Engineer: The target is the ribonuclease VapC3 from Methanocaldococcus, possibly just one domain of it: MDAVIDTSVIIEIFRGNKDTLYQICDYNCKITSITVFELYCGNLKENEMIMIDSLPKLNFDDKSSKIAGNIFKKLKKEGKIPSVKDLLIASIFY

The starting binder is a nanobody, numbered sequentially rather than by an antibody scheme: EVQLVESGGGLVQPGGSLRLSCAASDYDSIILLEGWYRQAPGKGREFVAAIPVFGNTLYADSVKGRFTISRDNSKNTVYLQMNSLRAEDTAVYYCAAAVPRSGDSAYWGQGTQVTVSS

Folding the sequences together gives this model.
Amino acid sequence: MDAVIDTSVIIEIFRGNKDTLYQICDYNCKITSITVFELYCGNLKENEMIMIDSLPKLNFDDKSSKIAGNIFKKLKKEGKIPSVKDLLIASIFY
Amino acid sequence: EVQLVESGGGLVQPGGSLRLSCAASDYDSIILLEGWYRQAPGKGREFVAAIPVFGNTLYADSVKGRFTISRDNSKNTVYLQMNSLRAEDTAVYYCAAAVPRSGDSAYWGQGTQVTVSS
Repeated sequence: MDAVIDTSVIIEIFRGNKDTLYQICDYNCKITSITVFELYCGNLKENEMIMIDSLPKLNFDDKSSKIAGNIFKKLKKEGKIPSVKDLLIASIFY
Repeated sequence: EVQLVESGGGLVQPGGSLRLSCAASDYDSIILLEGWYRQAPGKGREFVAAIPVFGNTLYADSVKGRFTISRDNSKNTVYLQMNSLRAEDTAVYYCAAAVPRSGDSAYWGQGTQVTVSS
């Protein structure tokens, strides 16, 4: 079974949170390139960078960019103002 | 503190196989990354393979297709299956483990000798 894990999940595991690890241990975990960006905004140790590199990636690319822009325009027209980060992440899966 | 004990080294002919084991002490926290390094005489320590707590296994290019790292969580043991061994694989093989952010240091075993010779 595949699961996409977010920044907070990874940070909690890096801090030694066993409960968080147990929640995901039966999944084939993937991360988005947006999550990679968020993690690299922090102070990563070498072993943490290696672990991030070991995870399959779902990248934000040209296709995702166009989808995100179109969704943003639609939501803005409906009077909704999405978080830019959440929009970019959602567009990877659209 | 994590204690690592390697076993399974020995003398083998070229083309042969060995299986190394790295048993970790019963450690109270997560081991984030376990792996194998090797050091040939007169050379620096080089990366061989690693198995993270999540994500894909990692291999040095020199061993891809010949070596396989695996883990048995019930025994807290990591294995390195080494096939198609060559003379250049001769080295002391060290197990290493990285733990959560409370420390920066990897823990190392004492090493096990692998010798590939006719």

Where does it sit?

Analyst: On a largely helical surface. Binder I30 and L32 in CDR1 and V53 and F54 in CDR2 cover a hydrophobic patch including target I13, L21, M51 and L55. Binder L33, P52 and L58 line the target's stretch from N47 to S54, while CDR3 reaches target G16 and N47. All structures and binding effects here are model predictions, not experimental findings.

Engineer: What does L33I/V53I, in CDR1 and CDR2, do?

Analyst: It is predicted to weaken binding. Binder L33 rests on target N47 and I50, and V53 on target L21, but the candidate has no reliable pose for comparison. Both substitutions stay hydrophobic, so shape may be the difficulty.

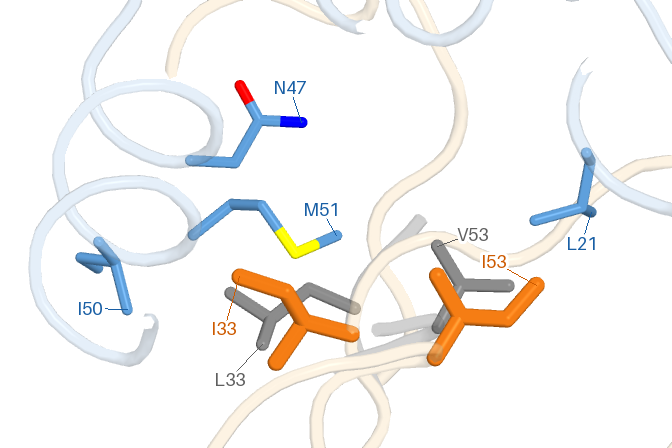
L33I/V53I near target L21, N47, I50 and M51, with old side chains gray, new ones orange and target residues blue. The close-ups each come from a single predicted structure, whose polar contacts are dashed; some don't hold up in repeat predictions, and the text doesn't count them.

Engineer: And S29H/G55R, in the same loops?

Analyst: That is predicted to be severely damaging. Binder S29 only grazes target K18, and G55 target S54 and L55. Larger side chains might crowd these edges, but with no dependable pose the cause stays open.

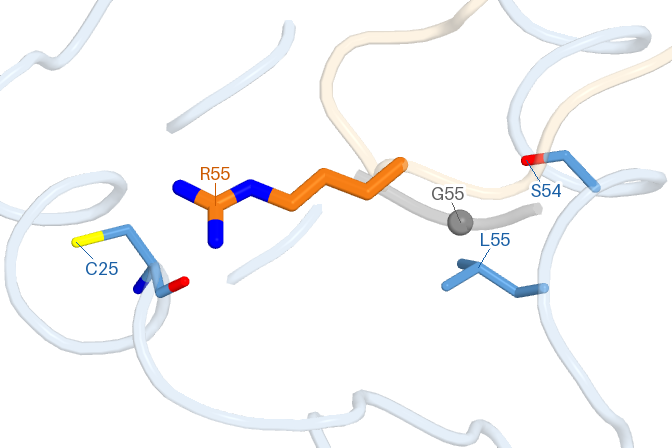
G55R overlaid on the earlier pose, beside target C25, S54 and L55.

Engineer: What about D104P/S105D in CDR3?

Analyst: It is predicted to strengthen binding, and becomes the incumbent. Binder D104 only brushes target K45, and S105 has no stable partner. Afterwards P104 makes no lasting contact, while D105 forms a salt bridge with K45, so the negative charge seems better placed. Binder F54 also gains target L21 and I24, although D28 loses its backbone hydrogen bond to target K18. This comparison cannot divide the credit between the substitutions.

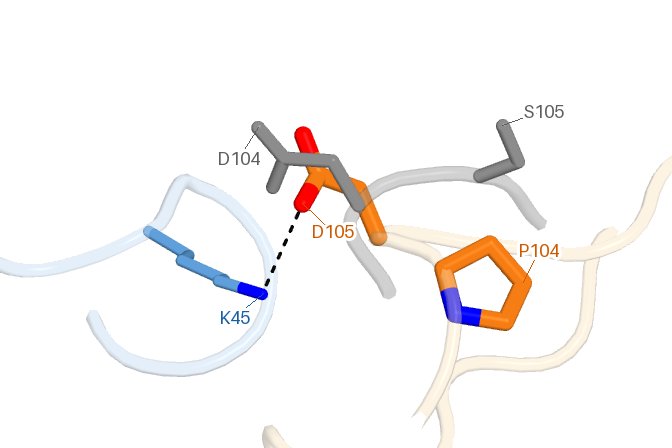
D104P/S105D beside target K45.

Engineer: How does P100M, also in CDR3, compare?

Analyst: Binding is predicted to weaken. Binder P100 lies against target G16, and methionine extends that contact to I13, N17, K18 and L21. However, neighbouring binder R101 loses its backbone hydrogen bond with target F14. Proline's rigidity may be worth more than the added surface.

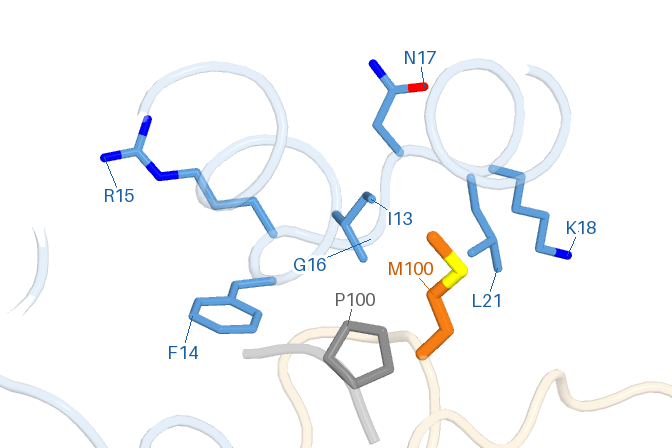
P100M near target I13 through K18 and L21.

Engineer: What of L33I/L58H, across CDR1 and CDR2?

Analyst: The pair is predicted to weaken binding sharply. Isoleucine at binder 33 keeps leucine's partners, target N47, I50 and M51. Histidine at 58 keeps target S54 but gives up I50 and D53. That lost packing is a plausible cause, though the isoleucine may contribute.

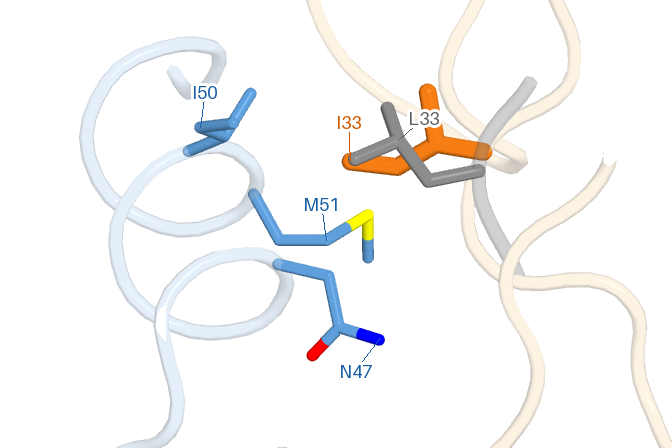
L33I with target N47, I50 and M51.

Engineer: What happens with P52N in CDR2?

Analyst: It is predicted to be advantageous, and joins D104P/S105D in the incumbent. Proline simply leans on target S54, whereas asparagine hydrogen-bonds to it and lies against target M51. An amide probably suits this spot because it can pair with a polar residue beside the hydrophobic patch. Binder L32 and L33 lose M51, but I30 regains target L21 and L32 regains target I13.

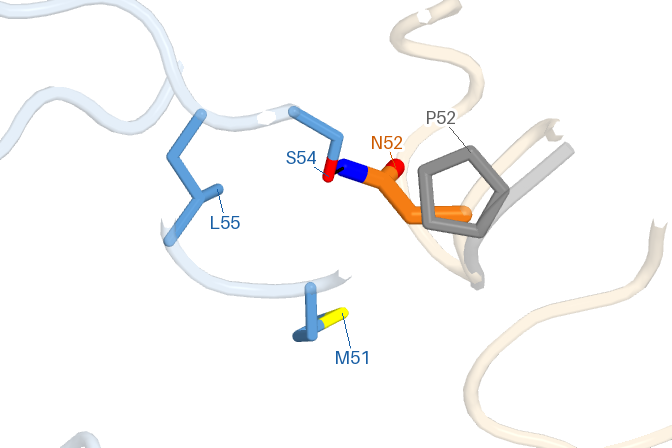
P52N beside target M51, S54 and L55.

Engineer: Now F54S/P100Y, in CDR2 and CDR3?

Analyst: A large loss of binding is predicted, with no trustworthy pose. In the incumbent, binder F54 nestles among target I13, L21, I24, C25, M51 and L55, which a small polar serine could hardly cover. Tyrosine also replaces the compact proline against target G16, so either substitution could be responsible.

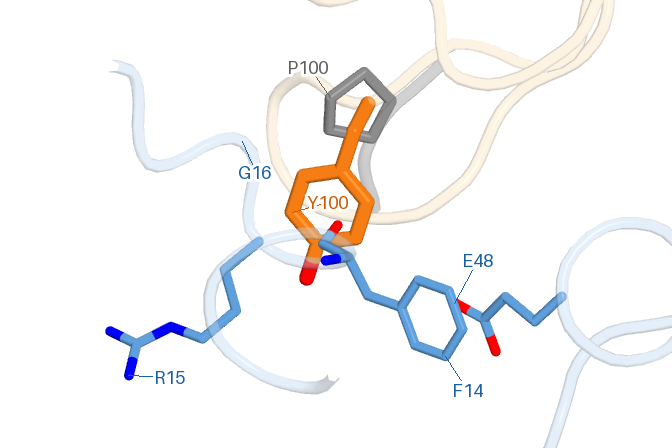
P100Y superimposed on the earlier pose, near target F14, R15, G16 and E48.

Engineer: And L58Q alone, in CDR2?

Analyst: It is predicted to be highly damaging. Glutamine retains leucine's contacts with target D53 and S54 and adds I50, while binder N52 loses target M51 and F54 loses target I13. The contacts hardly explain so large a drop. Burying an amide without a hydrogen-bond partner may be costly here.

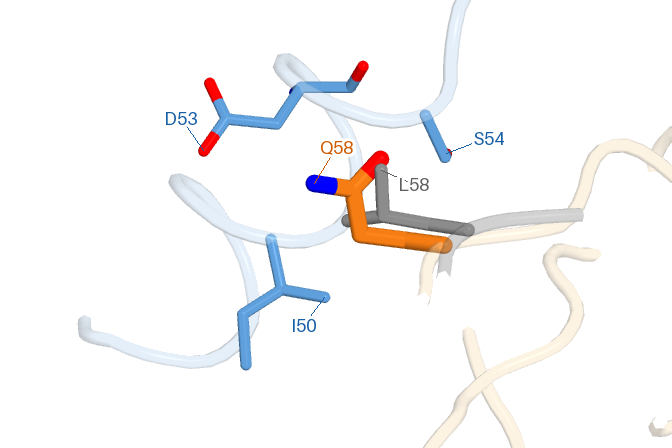
L58Q against target I50, D53 and S54.

Engineer: How about V53H/G103E, in CDR2 and CDR3?

Analyst: This candidate is predicted to weaken binding. Binder V53 only skims target L21 and M51, and histidine sits more fully on L21. Binder G103 is just within reach of target K45, yet glutamate finds no lasting partner, so an acid near that lysine does not guarantee a salt bridge. Binder I30 also loses target G16. Neither substitution can be singled out.

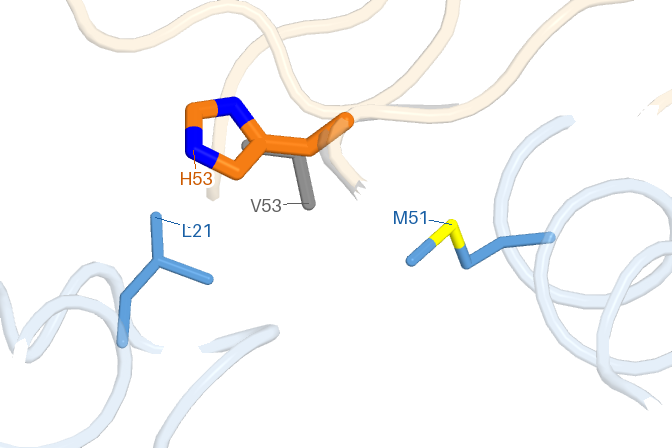
V53H near target L21 and M51.

Engineer: What does V53G do at that CDR2 position?

Analyst: It is predicted to be damaging. Valine's light contact with target L21 and M51 disappears, and neighbouring binder F54 loses target I13 and C25. Valine may help support the loop, which glycine would make more flexible.

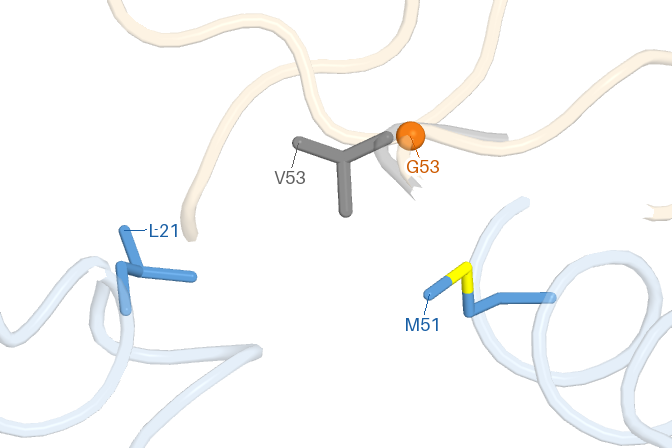
V53G with target L21 and M51.

Engineer: And D105L in CDR3?

Analyst: It is predicted to weaken binding greatly. Binder D105 has a salt bridge with target K45 and a backbone hydrogen bond to target N47, whereas leucine merely brushes N47. The salt bridge from binder R101 to target E48 goes too. This single substitution suggests that the aspartate anchors CDR3 on a charged surface that a hydrocarbon side chain cannot satisfy.

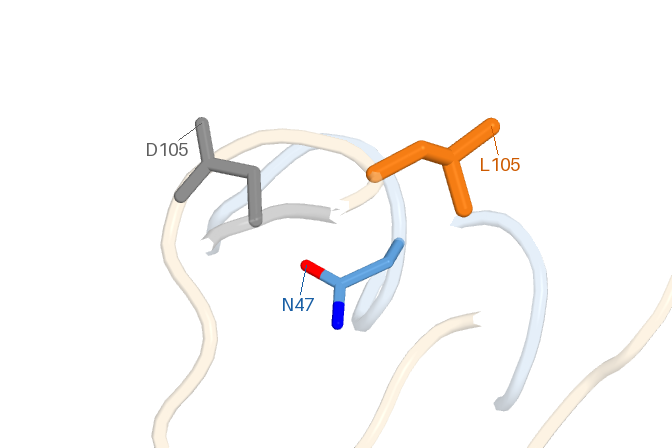
D105L beside target N47, with the old binder overlaid on the new pose.

Engineer: What is the effect of A50G/A106L, in CDR2 and CDR3?

Analyst: Weaker binding is predicted. Glycine removes binder A50's faint contact with target I50, while leucine at 106 turns a marginal contact with target N47 into packing. Binder R101 loses both its backbone bond with target F14 and its salt bridge with target E48. The added bulk may displace CDR3, though the glycine's share is unknown.

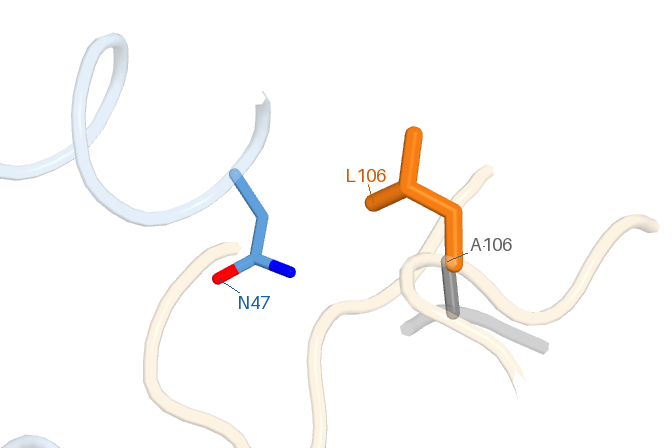
A106L next to target N47.

Engineer: And A50V/N52I, both in CDR2?

Analyst: Together they are predicted to be very damaging. Valine presses more fully on target I50, but binder framework residue F47 loses that contact. Isoleucine touches target M51, S54 and L55, yet cannot reproduce asparagine's side-chain hydrogen bond. The extra hydrophobic contact seems a poor exchange for what is lost.

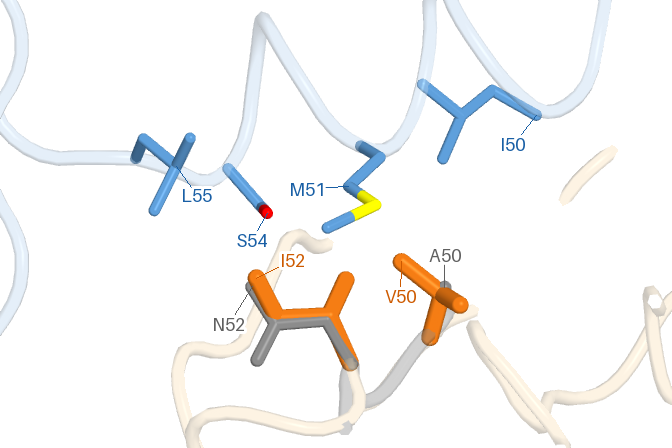
A50V/N52I near target I50, M51, S54 and L55.

Engineer: How does L33V/A50I, in CDR1 and CDR2, fare?

Analyst: It is predicted to weaken binding. Shortening binder 33 shifts its contact from target I50 to M51. The new isoleucine at binder 50 takes up target I50, and binder F47 again loses it. A larger residue at 50 may just displace existing packing, though it never appears alone.

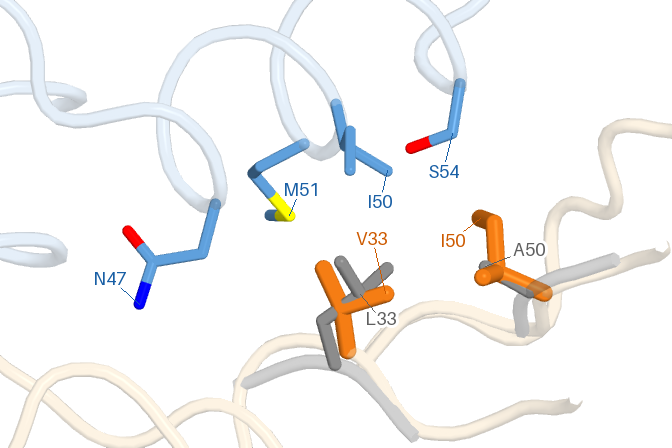
L33V/A50I near target N47, I50, M51 and S54.

Engineer: What about V53I/N56L in CDR2?

Analyst: The prediction is much weaker binding. Isoleucine firms up valine's contact with target L21, and leucine adds target L55 to asparagine's contact with P56. Meanwhile binder F54 loses target I13 and C25. Enlarging the residues around it may unseat the ring, but the contacts do not account for the size of the loss.

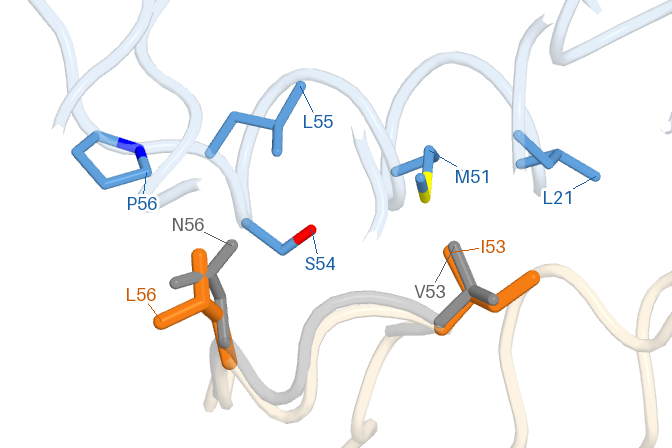
V53I/N56L with target L21, M51, S54, L55 and P56.

Engineer: And L33E/L58S, in CDR1 and CDR2?

Analyst: That is predicted to be strongly damaging, and no credible pose emerges. Binder L33 normally lies on target I50, and L58 on target D53 and S54. Glutamate would put a charge against a hydrophobic residue, and serine would offer much less surface. Either could matter.

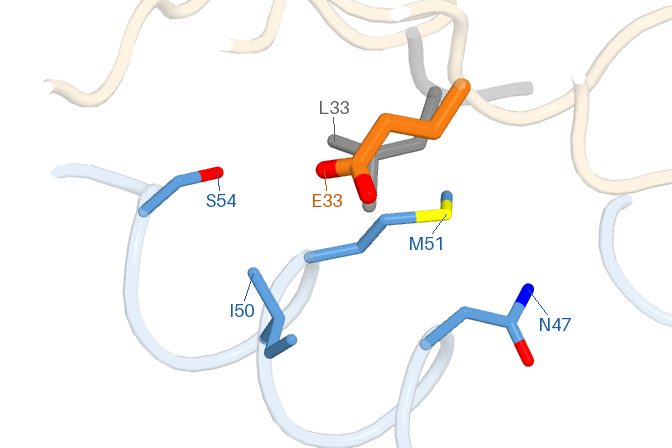
L33E near target N47, I50, M51 and S54.

Engineer: What does L32P do in CDR1?

Analyst: It is predicted to be tolerated, with binding about unchanged, so the incumbent stays. Leucine touches target I13 and F14, and proline keeps only I13. Binder I30 trades target G16 and K18 for Y22, L33 gains target N47 and M51, and F54 loses target I13. The gains and losses appear to balance, so losing F54's contact with I13 need not be costly in itself.

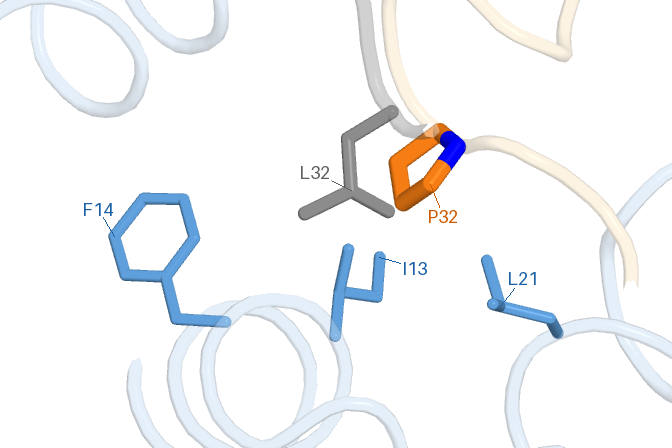
L32P beside target I13, F14 and L21.

Engineer: And N52T in CDR2?

Analyst: It is predicted to weaken binding substantially. Threonine keeps asparagine's contact with target M51 but not the hydrogen bond to target S54, and binder F54 loses target C25 and M51. Polarity alone seems insufficient: the shorter, branched side chain probably cannot place its hydroxyl where the amide reaches.

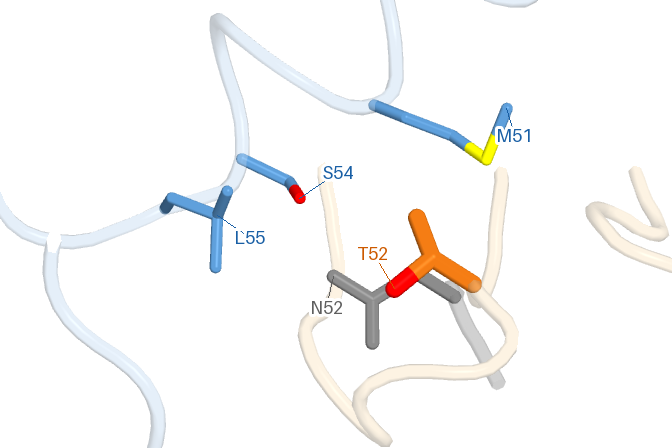
N52T near target M51, S54 and L55.

Engineer: Which design comes out best overall?

Analyst: The one carrying P52N/D104P/S105D. It is predicted to bind far more strongly than the start, with a confidently modelled interface. Its sequence is: EVQLVESGGGLVQPGGSLRLSCAASDYDSIILLEGWYRQAPGKGREFVAAINVFGNTLYADSVKGRFTISRDNSKNTVYLQMNSLRAEDTAVYYCAAAVPRSGPDAYWGQGTQVTVSS

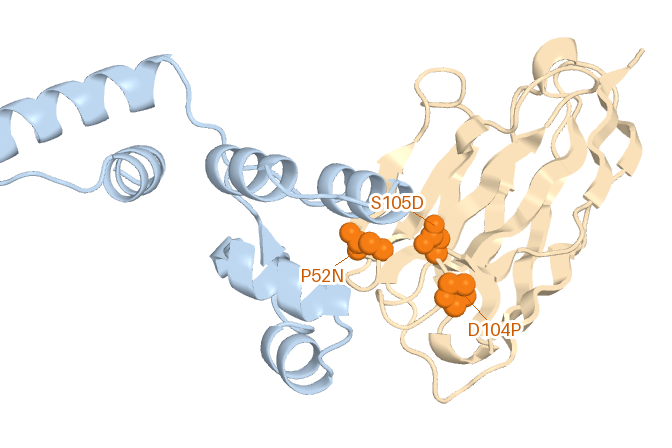
The whole final complex, with the target pale blue, the binder pale orange and side chains that differ from the start as orange spheres.

Engineer: So what does this target want from a binder?

Analyst: The predictions favor a hydrophobic centre with precisely placed polar contacts around it. Binder F54 supplies a large nonpolar ring for the patch around target I13, L21, M51 and L55, although its only substitution comes in a pair. Binder I30 and L32 extend that cover, with proline tolerated at 32, while L33 and F47 rest on target I50. Leucine is favored at binder 58, and valine at 53.

Among the polar positions, the predictions favor asparagine at binder 52 for target S54, and aspartate at 105 for target K45 and N47. Proline at 100 appears to help binder R101 hold its backbone bond with target F14, and R101 also pairs with target E48.

They disfavor polar replacements at binder 58, glycine at 53, branched residues at 52, a hydrophobic residue at 105 and extra bulk at 100. Above all, they argue against adding packing at the expense of existing hydrogen bonds and salt bridges.